# Substitutions in a minibinder against a C-CAP/cofactor C-like domain

The target was a C-CAP/cofactor C-like domain-containing protein from Bilateria, possibly a single domain of it. Its binding site spanned β-strands and adjoining loops.

Target sequence: MPTLSTTASQPPKLVLEGNKWVVEYQHNQPNLKIDETNMKHTVYIYKCTNSTIRIVGKVNSIVLDSCTKVGLQFDSVVSLVEFINCKSTKLQVIDFVPTIQIEKTDGCHIYLSKKSLQTEFITSKSSEMTVNVPFGDGEYREIPVPEQFKTKLNPGEKSLTTVPNESAGV

Starting 66-residue minibinder: QYFFPLYSDEELLQLAREMGEAEFERFLAELQAYLRRNSPDPAASRRLIRRLRRAFREAQARRRRR

This is the structural model for those sequences.
């Protein structure tokens, strides 16, 4: 198992470059941690697999790009968290994030905190998305994010109305 | 304390290999409790637990041969 990363991959990276934390090419790393953060820091997570990342403190934004089977845990984010071109990702929000954007991603399971119930979700070209809402000590209610929509021409022929289809859930 | 939904089986195995005995037993007890509440497949859960115990014991044995 320790030699599973012998294919022609780039060297793993976890470093602060200016105000940007760069986390790249991490494979099978269950204990990655970013701390000593501040609100000007951004975090960029790229081409990581089978890894779990803990971000301590408040940062401006987090991007996961081209990750597979990556778990992310963070305290607070000022701007947004974005998933781009990911597969089988999971996120736990400890404190707060205003917006989570999910693009070109299959499998994204979000666990909200009680302080982040107003989080907005922006999704496109994505599937297998759930939002898990806390409702007791350690318990969550799973809610699927809509993936299928109905669009109809409005009376008067000048605009469209789109609503989730029954099979896409709430 | 672990939020188990974040971790793959490969990650759980890696964690087990790095633990001391007391830590491993606490980890395993917490994981078993989580799986009883949340896993739809008890047979897969039992197999994972057996894999974790084996990984721990093999890693512990390797450390003692030094």

The binder met this site with its N-terminal loop and first helix. Each step was made on, and compared with, the best design so far, called the reference. All structures were modelled, and all binding effects were predicted from them rather than measured.

## Step 1: Leu15→Val

Binder Leu15, in the first helix, rested against target Pro30. With valine, the design was predicted to be a worse binder. The variant could not be placed reliably on the target; a shorter, β-branched side chain may reach Pro30 poorly and suit the helix less.

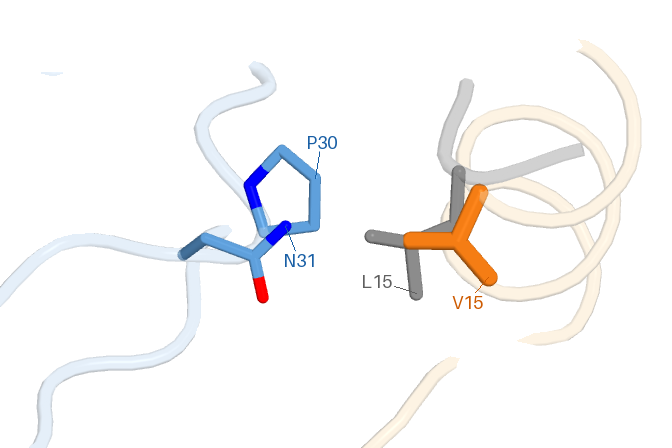
Leu15→Val, with the old side chain gray, the new one orange, and target Pro30 and Asn31 blue. In every panel, a dashed line is a polar contact in that particular model; the text goes by what most predictions agree on, which may be fewer bonds.

## Step 2: Leu6→Phe

Binder Leu6, in the loop, lay against target Thr52, Gly71, Leu72, Lys90 and Leu91, and its backbone hydrogen-bonded to Thr52. Phenylalanine weakened predicted binding. No dependable pose emerged, perhaps because the ring was too bulky for this patch.

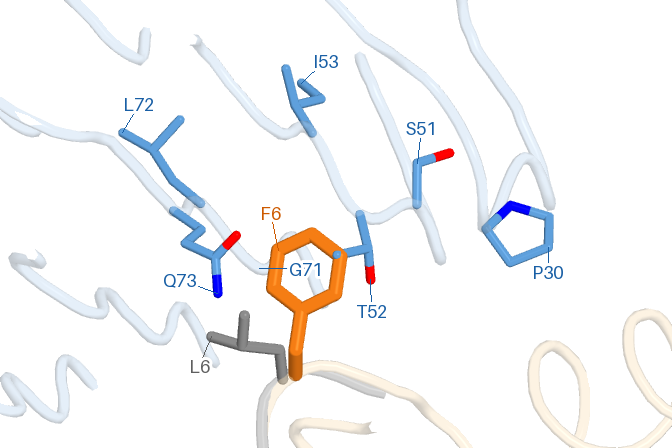
Leu6→Phe, overlaid on the earlier pose, near target Thr52, Gly71 and Leu72.

## Step 3: Tyr7→Arg

The binder's loop residue Tyr7 contacted target Pro30 and Thr52. Arginine hurt predicted binding badly. Its placement was uncertain, but a flexible, charged chain plausibly covers proline less well than a flat ring does.

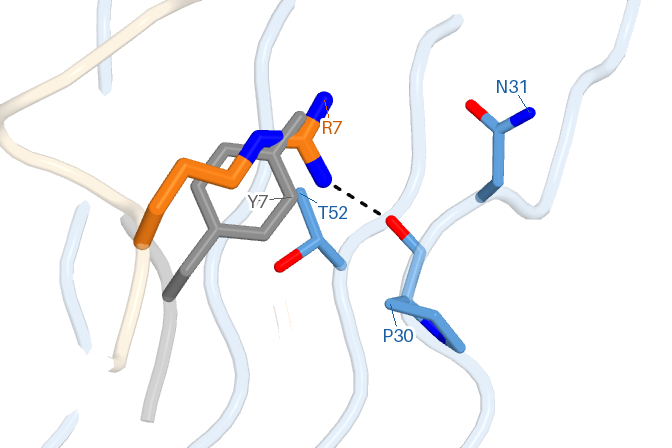
Tyr7→Arg beside target Pro30, Asn31 and Thr52.

## Step 4: Phe3→Tyr

Binder Phe3, also in the loop, sat against target Gln92, Tyr111 and Tyr140. Relative to the reference, tyrosine greatly lowered the computed affinity. No reliable complex resulted; the added hydroxyl may have been crowded or buried without a partner.

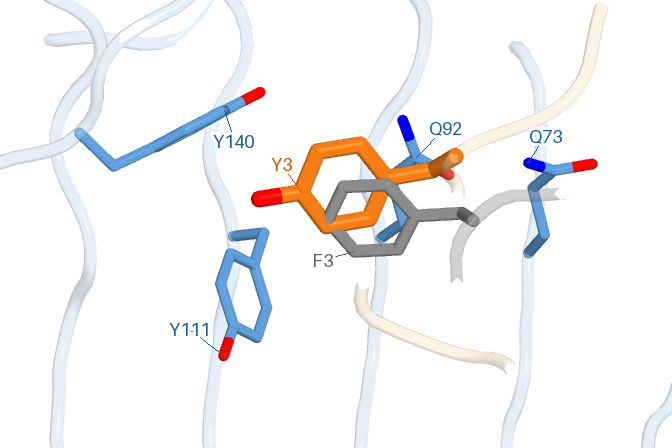
Phe3→Tyr among target Gln73, Gln92, Tyr111 and Tyr140.

## Step 5: Pro5→Leu and Leu15→Met

Binder Pro5 touched target Tyr111 and made a backbone hydrogen bond to Lys90, while binder Leu15 met target Pro30. The doubly substituted binder was a far weaker predicted hit than the reference. Its binding mode was unresolved. Losing proline may have loosened the loop, although neither substitution was tested alone.

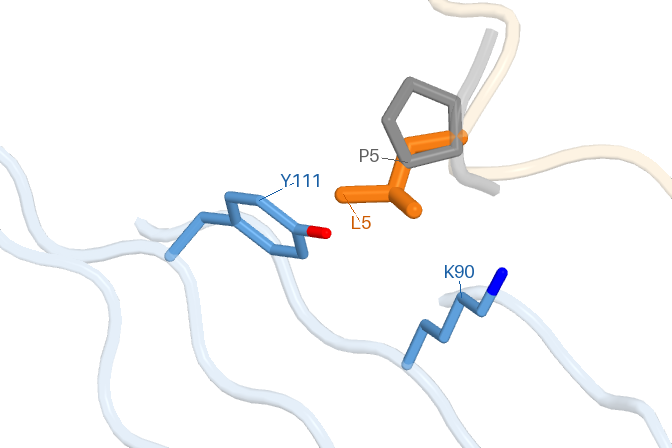
Pro5→Leu, overlaid on the earlier pose, with target Lys90 and Tyr111.

## Step 6: Glu10→Asp

Binder Glu10, in the first helix, only grazed target Asn28 and Asn50. Aspartate was predicted to be a roughly neutral change and was not kept. It brushed Asn50 alone, consistent with a peripheral position keeping its charge.

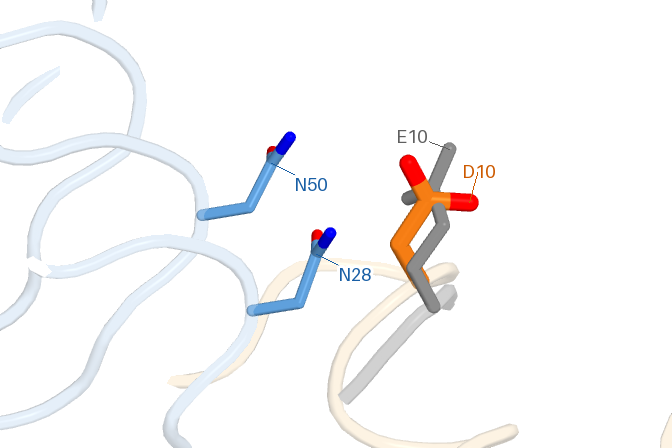
Glu10→Asp near target Asn28 and Asn50.

## Step 7: Leu6→Ile

Isoleucine replaced binder Leu6, which lay across the target strands from Thr52 to Leu91. The substitution sharply weakened modelled binding. No trustworthy pose was found. Because the two side chains are equal in size, branching next to the backbone was the likely difficulty.

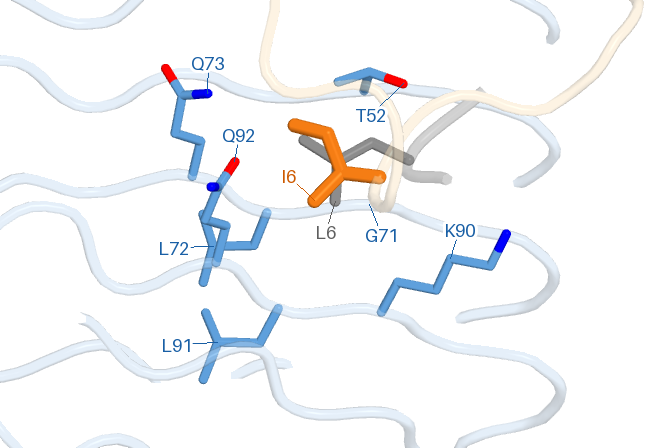
Leu6→Ile with target Thr52, Leu72, Lys90 and Leu91.

## Step 8: Leu15→Phe

Binder Leu15, in contact with target Pro30, became phenylalanine. This hurt predicted binding severely and left the pose uncertain. Together with the valine result, it suggested that the position suits leucine's particular size and shape.

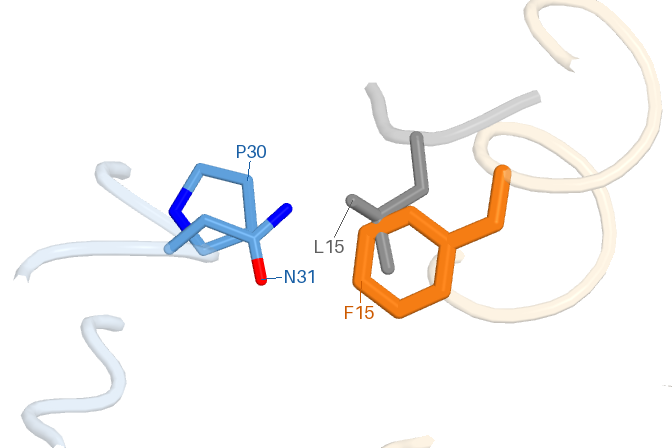
Leu15→Phe beside target Pro30 and Asn31.

## Step 9: Tyr7→Trp

Tryptophan replaced binder Tyr7 over target Pro30 and Thr52. Expected affinity fell far below that of the reference. The binder had no well-defined placement; aromatic character alone was apparently insufficient, and the larger ring may not have fitted.

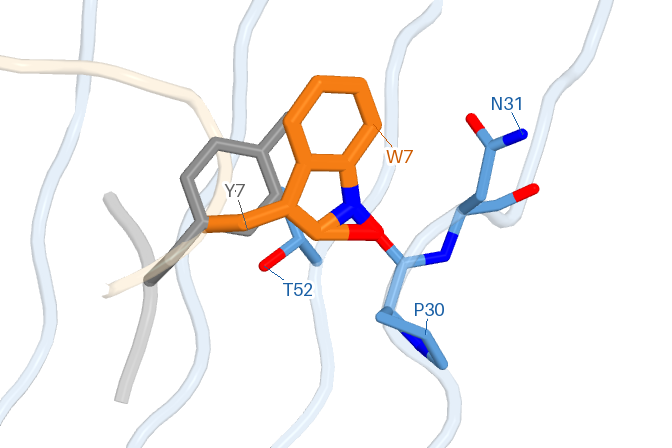
Tyr7→Trp near target Pro30, Asn31 and Thr52.

## Step 10: Tyr7→Val

The same binder tyrosine, against target Pro30 and Thr52, became valine. This variant was a much weaker predicted hit than the reference, still the starting design. It too lacked a reliable pose, and valine was probably too short to cover the same surface.

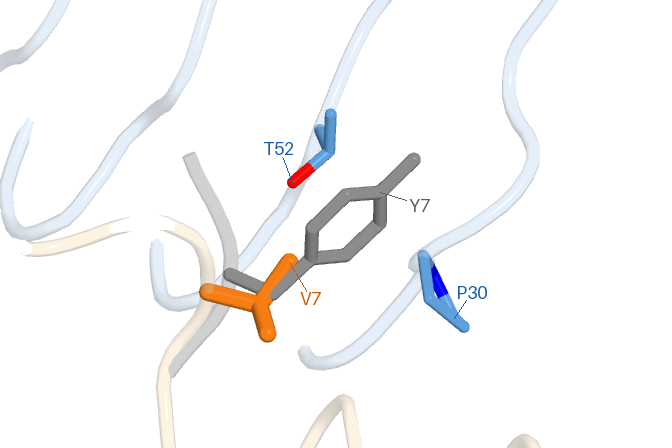
Tyr7→Val, overlaid on the earlier pose, with target Pro30 and Thr52.

## Step 11: Glu11→Gln and Gln14→Met

In the first helix, binder Glu11 contacted target Pro30, Asn50 and Ser51 and hydrogen-bonded to the backbone and side chain of Thr52. Binder Gln14 touched Pro30. The pair of substitutions gave a better predicted binder, which became the reference.

Gln11 lay against Pro30 and Asn50 and hydrogen-bonded to Asn50, while Met14 reached target Asn28 as well as Pro30. Binder Leu6 lost its backbone bond to Thr52 and its contact with target Gly71. Methionine may cover the nonpolar proline ring better, and a neutral amide can both donate and accept hydrogen bonds, but the contributions were not separated.

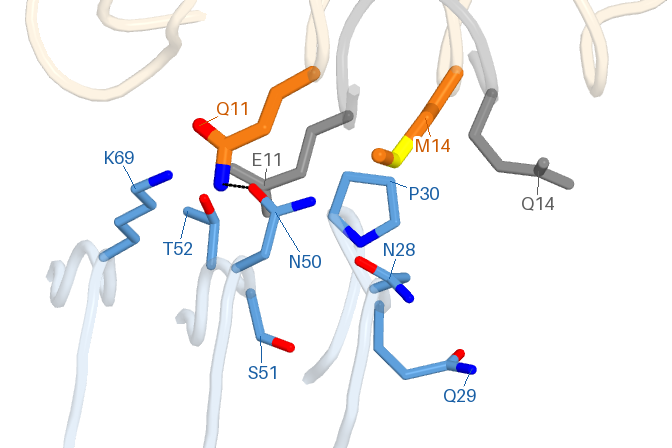
Glu11→Gln and Gln14→Met with target Asn28, Pro30, Asn50 and Thr52.

## Step 12: Gln1→Thr and Phe3→Leu

Binder Gln1 had no persistent target contact, whereas Phe3 met target Gln92, Tyr111 and Tyr140. Together, the substitutions greatly weakened predicted binding. No pose was dependable. Loss of the ring beside the target tyrosines seemed the likelier cause, though a role for Thr1 could not be excluded.

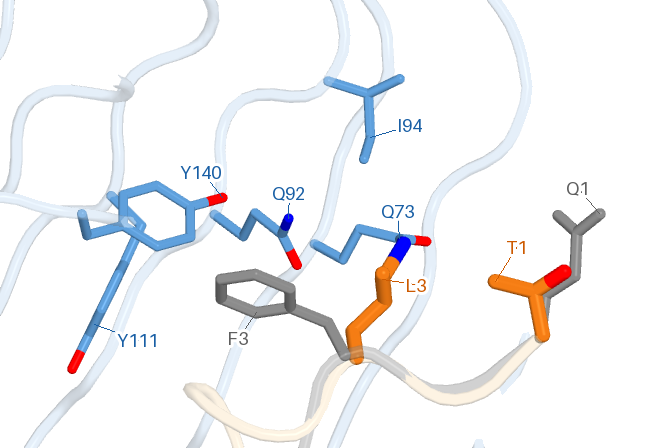
Gln1→Thr and Phe3→Leu, with target Gln92, Tyr111 and Tyr140.

## Step 13: Leu6→Phe and Tyr7→Met

Binder Leu6 now touched target Thr52, Lys90, Leu91 and Gln92, and binder Tyr7 touched Thr52. Changing both hurt computed binding heavily. The complex could not be modelled with confidence, in keeping with the earlier sensitivity of both positions to shape.

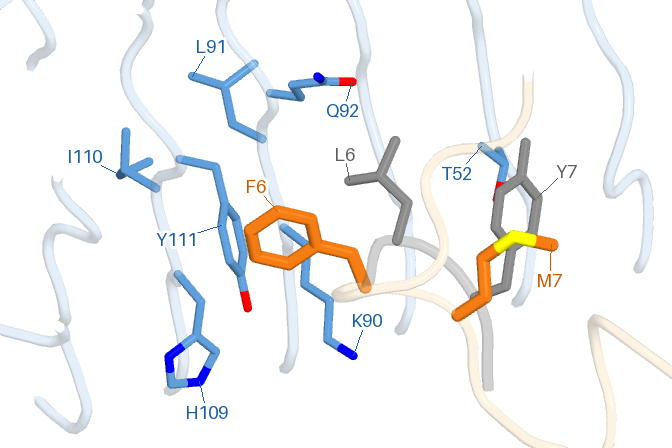
Leu6→Phe and Tyr7→Met, overlaid on the earlier pose, near target Thr52, Lys90, Gln92 and Tyr111.

## Step 14: Glu10→Asp

Binder Glu10 made only marginal contact with target Asn50 in the current reference. Aspartate raised the predicted affinity and was carried forward. Asp10 still only skimmed Asn50, but binder Leu6 regained its backbone hydrogen bond to target Thr52. The benefit may have been indirect, as the contacts of Asp10 did not explain it. The same substitution had been neutral in step 6, so its value appeared to depend on the neighbouring helix residues.

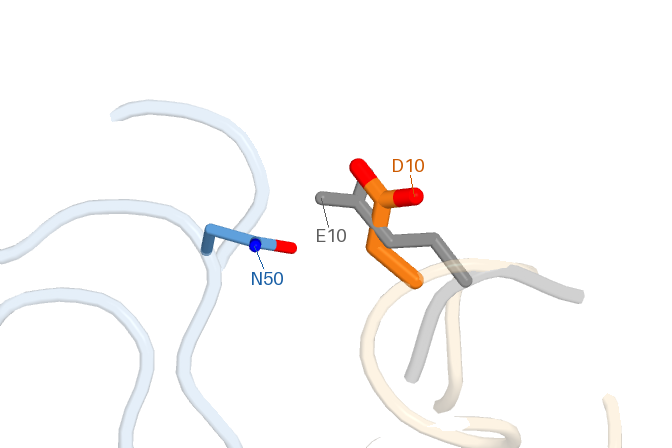
Glu10→Asp beside target Asn50.

## Step 15: Leu6→Ile

Besides its backbone bond, binder Leu6 contacted target Thr52, Leu72, Lys90, Leu91 and Gln92. With isoleucine, the binder was a weaker predicted hit than the reference. Ile6 still touched Thr52, Lys90 and Gln92 but lost Leu72, Leu91 and the hydrogen bond, suggesting a shallower fit. A new bond from binder Gln11 to the backbone of target Lys69 evidently did not compensate.

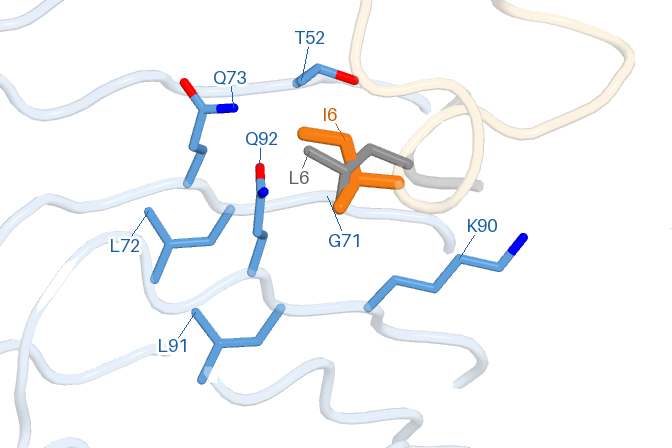
Leu6→Ile among target Thr52, Leu72, Lys90, Leu91 and Gln92.

## Step 16: Phe56→His

Binder Phe56, in the third helix, made no lasting contact with the target. Histidine was computed to be about neutral and was not retained. It also stayed off the interface, which probably explained the result.

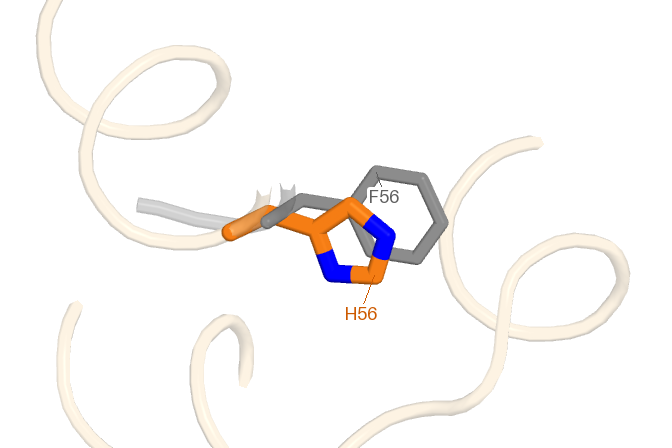
Phe56→His, with no target residue near enough to be drawn.

## Step 17: Ser8→Pro

Binder Ser8, in the loop leading into the first helix, hydrogen-bonded to target Asn50. Proline strengthened predicted binding and was kept. Pro8 rested against target Lys69, and binder Asp10 gained a salt bridge to that lysine, while binder Leu6 again lost its backbone bond to target Thr52. Proline may have stiffened the junction and turned the aspartate toward the positive charge.

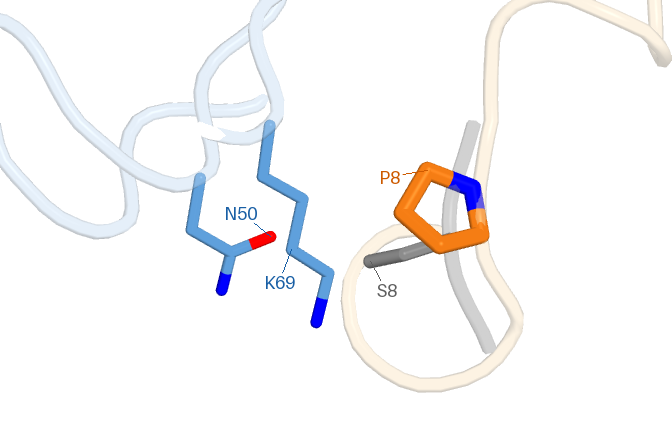
Ser8→Pro with target Asn50 and Lys69.

## The final design

The best design came from step 17 and carried Ser8→Pro, Glu10→Asp, Glu11→Gln and Gln14→Met. It was predicted to bind far better than the starting design, and its interface was modelled with confidence.

Final sequence: QYFFPLYPDDQLLMLAREMGEAEFERFLAELQAYLRRNSPDPAASRRLIRRLRRAFREAQARRRRR

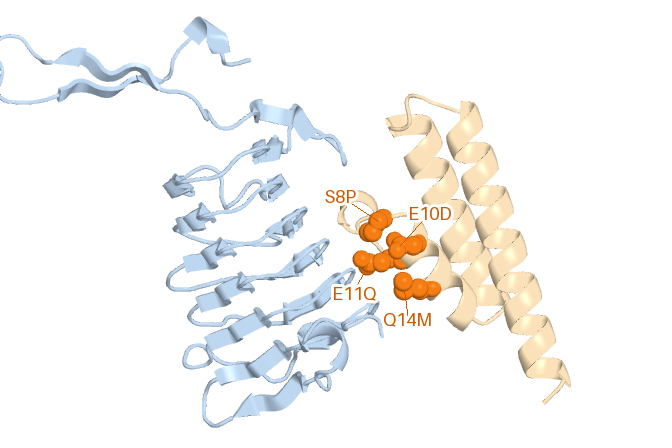
The final complex, with the target pale blue, the binder pale orange and the substituted side chains as orange spheres.

## What the predictions favored

In the binder's loop, the predictions favored closely fitted, largely nonpolar side chains: Phe3 against target Gln92, Tyr111 and Tyr140; Pro5 against target Tyr111, with its backbone bonded to Lys90; Leu6 across target Thr52, Lys90, Leu91 and Gln92; and Tyr7 on target Thr52. The Leu6 backbone bond appeared dispensable, since it was lost in two of the improvements.

The gains came in and just before the first helix. The favored arrangement placed rigid Pro8 and short, acidic Asp10 at target Lys69, with Asp10 also hydrogen-bonded to target Asn50. The amide of binder Gln11 bonded to target Asn50 and Thr52, and nonpolar Met14 and Leu15 covered target Pro30.

The predictions disfavored a ring hydroxyl at binder position 3, β-branched or aromatic replacements at positions 6 and 15, and arginine, tryptophan or valine at position 7. Leucine at position 3 or 5 also fared poorly, although each was tested only alongside another substitution.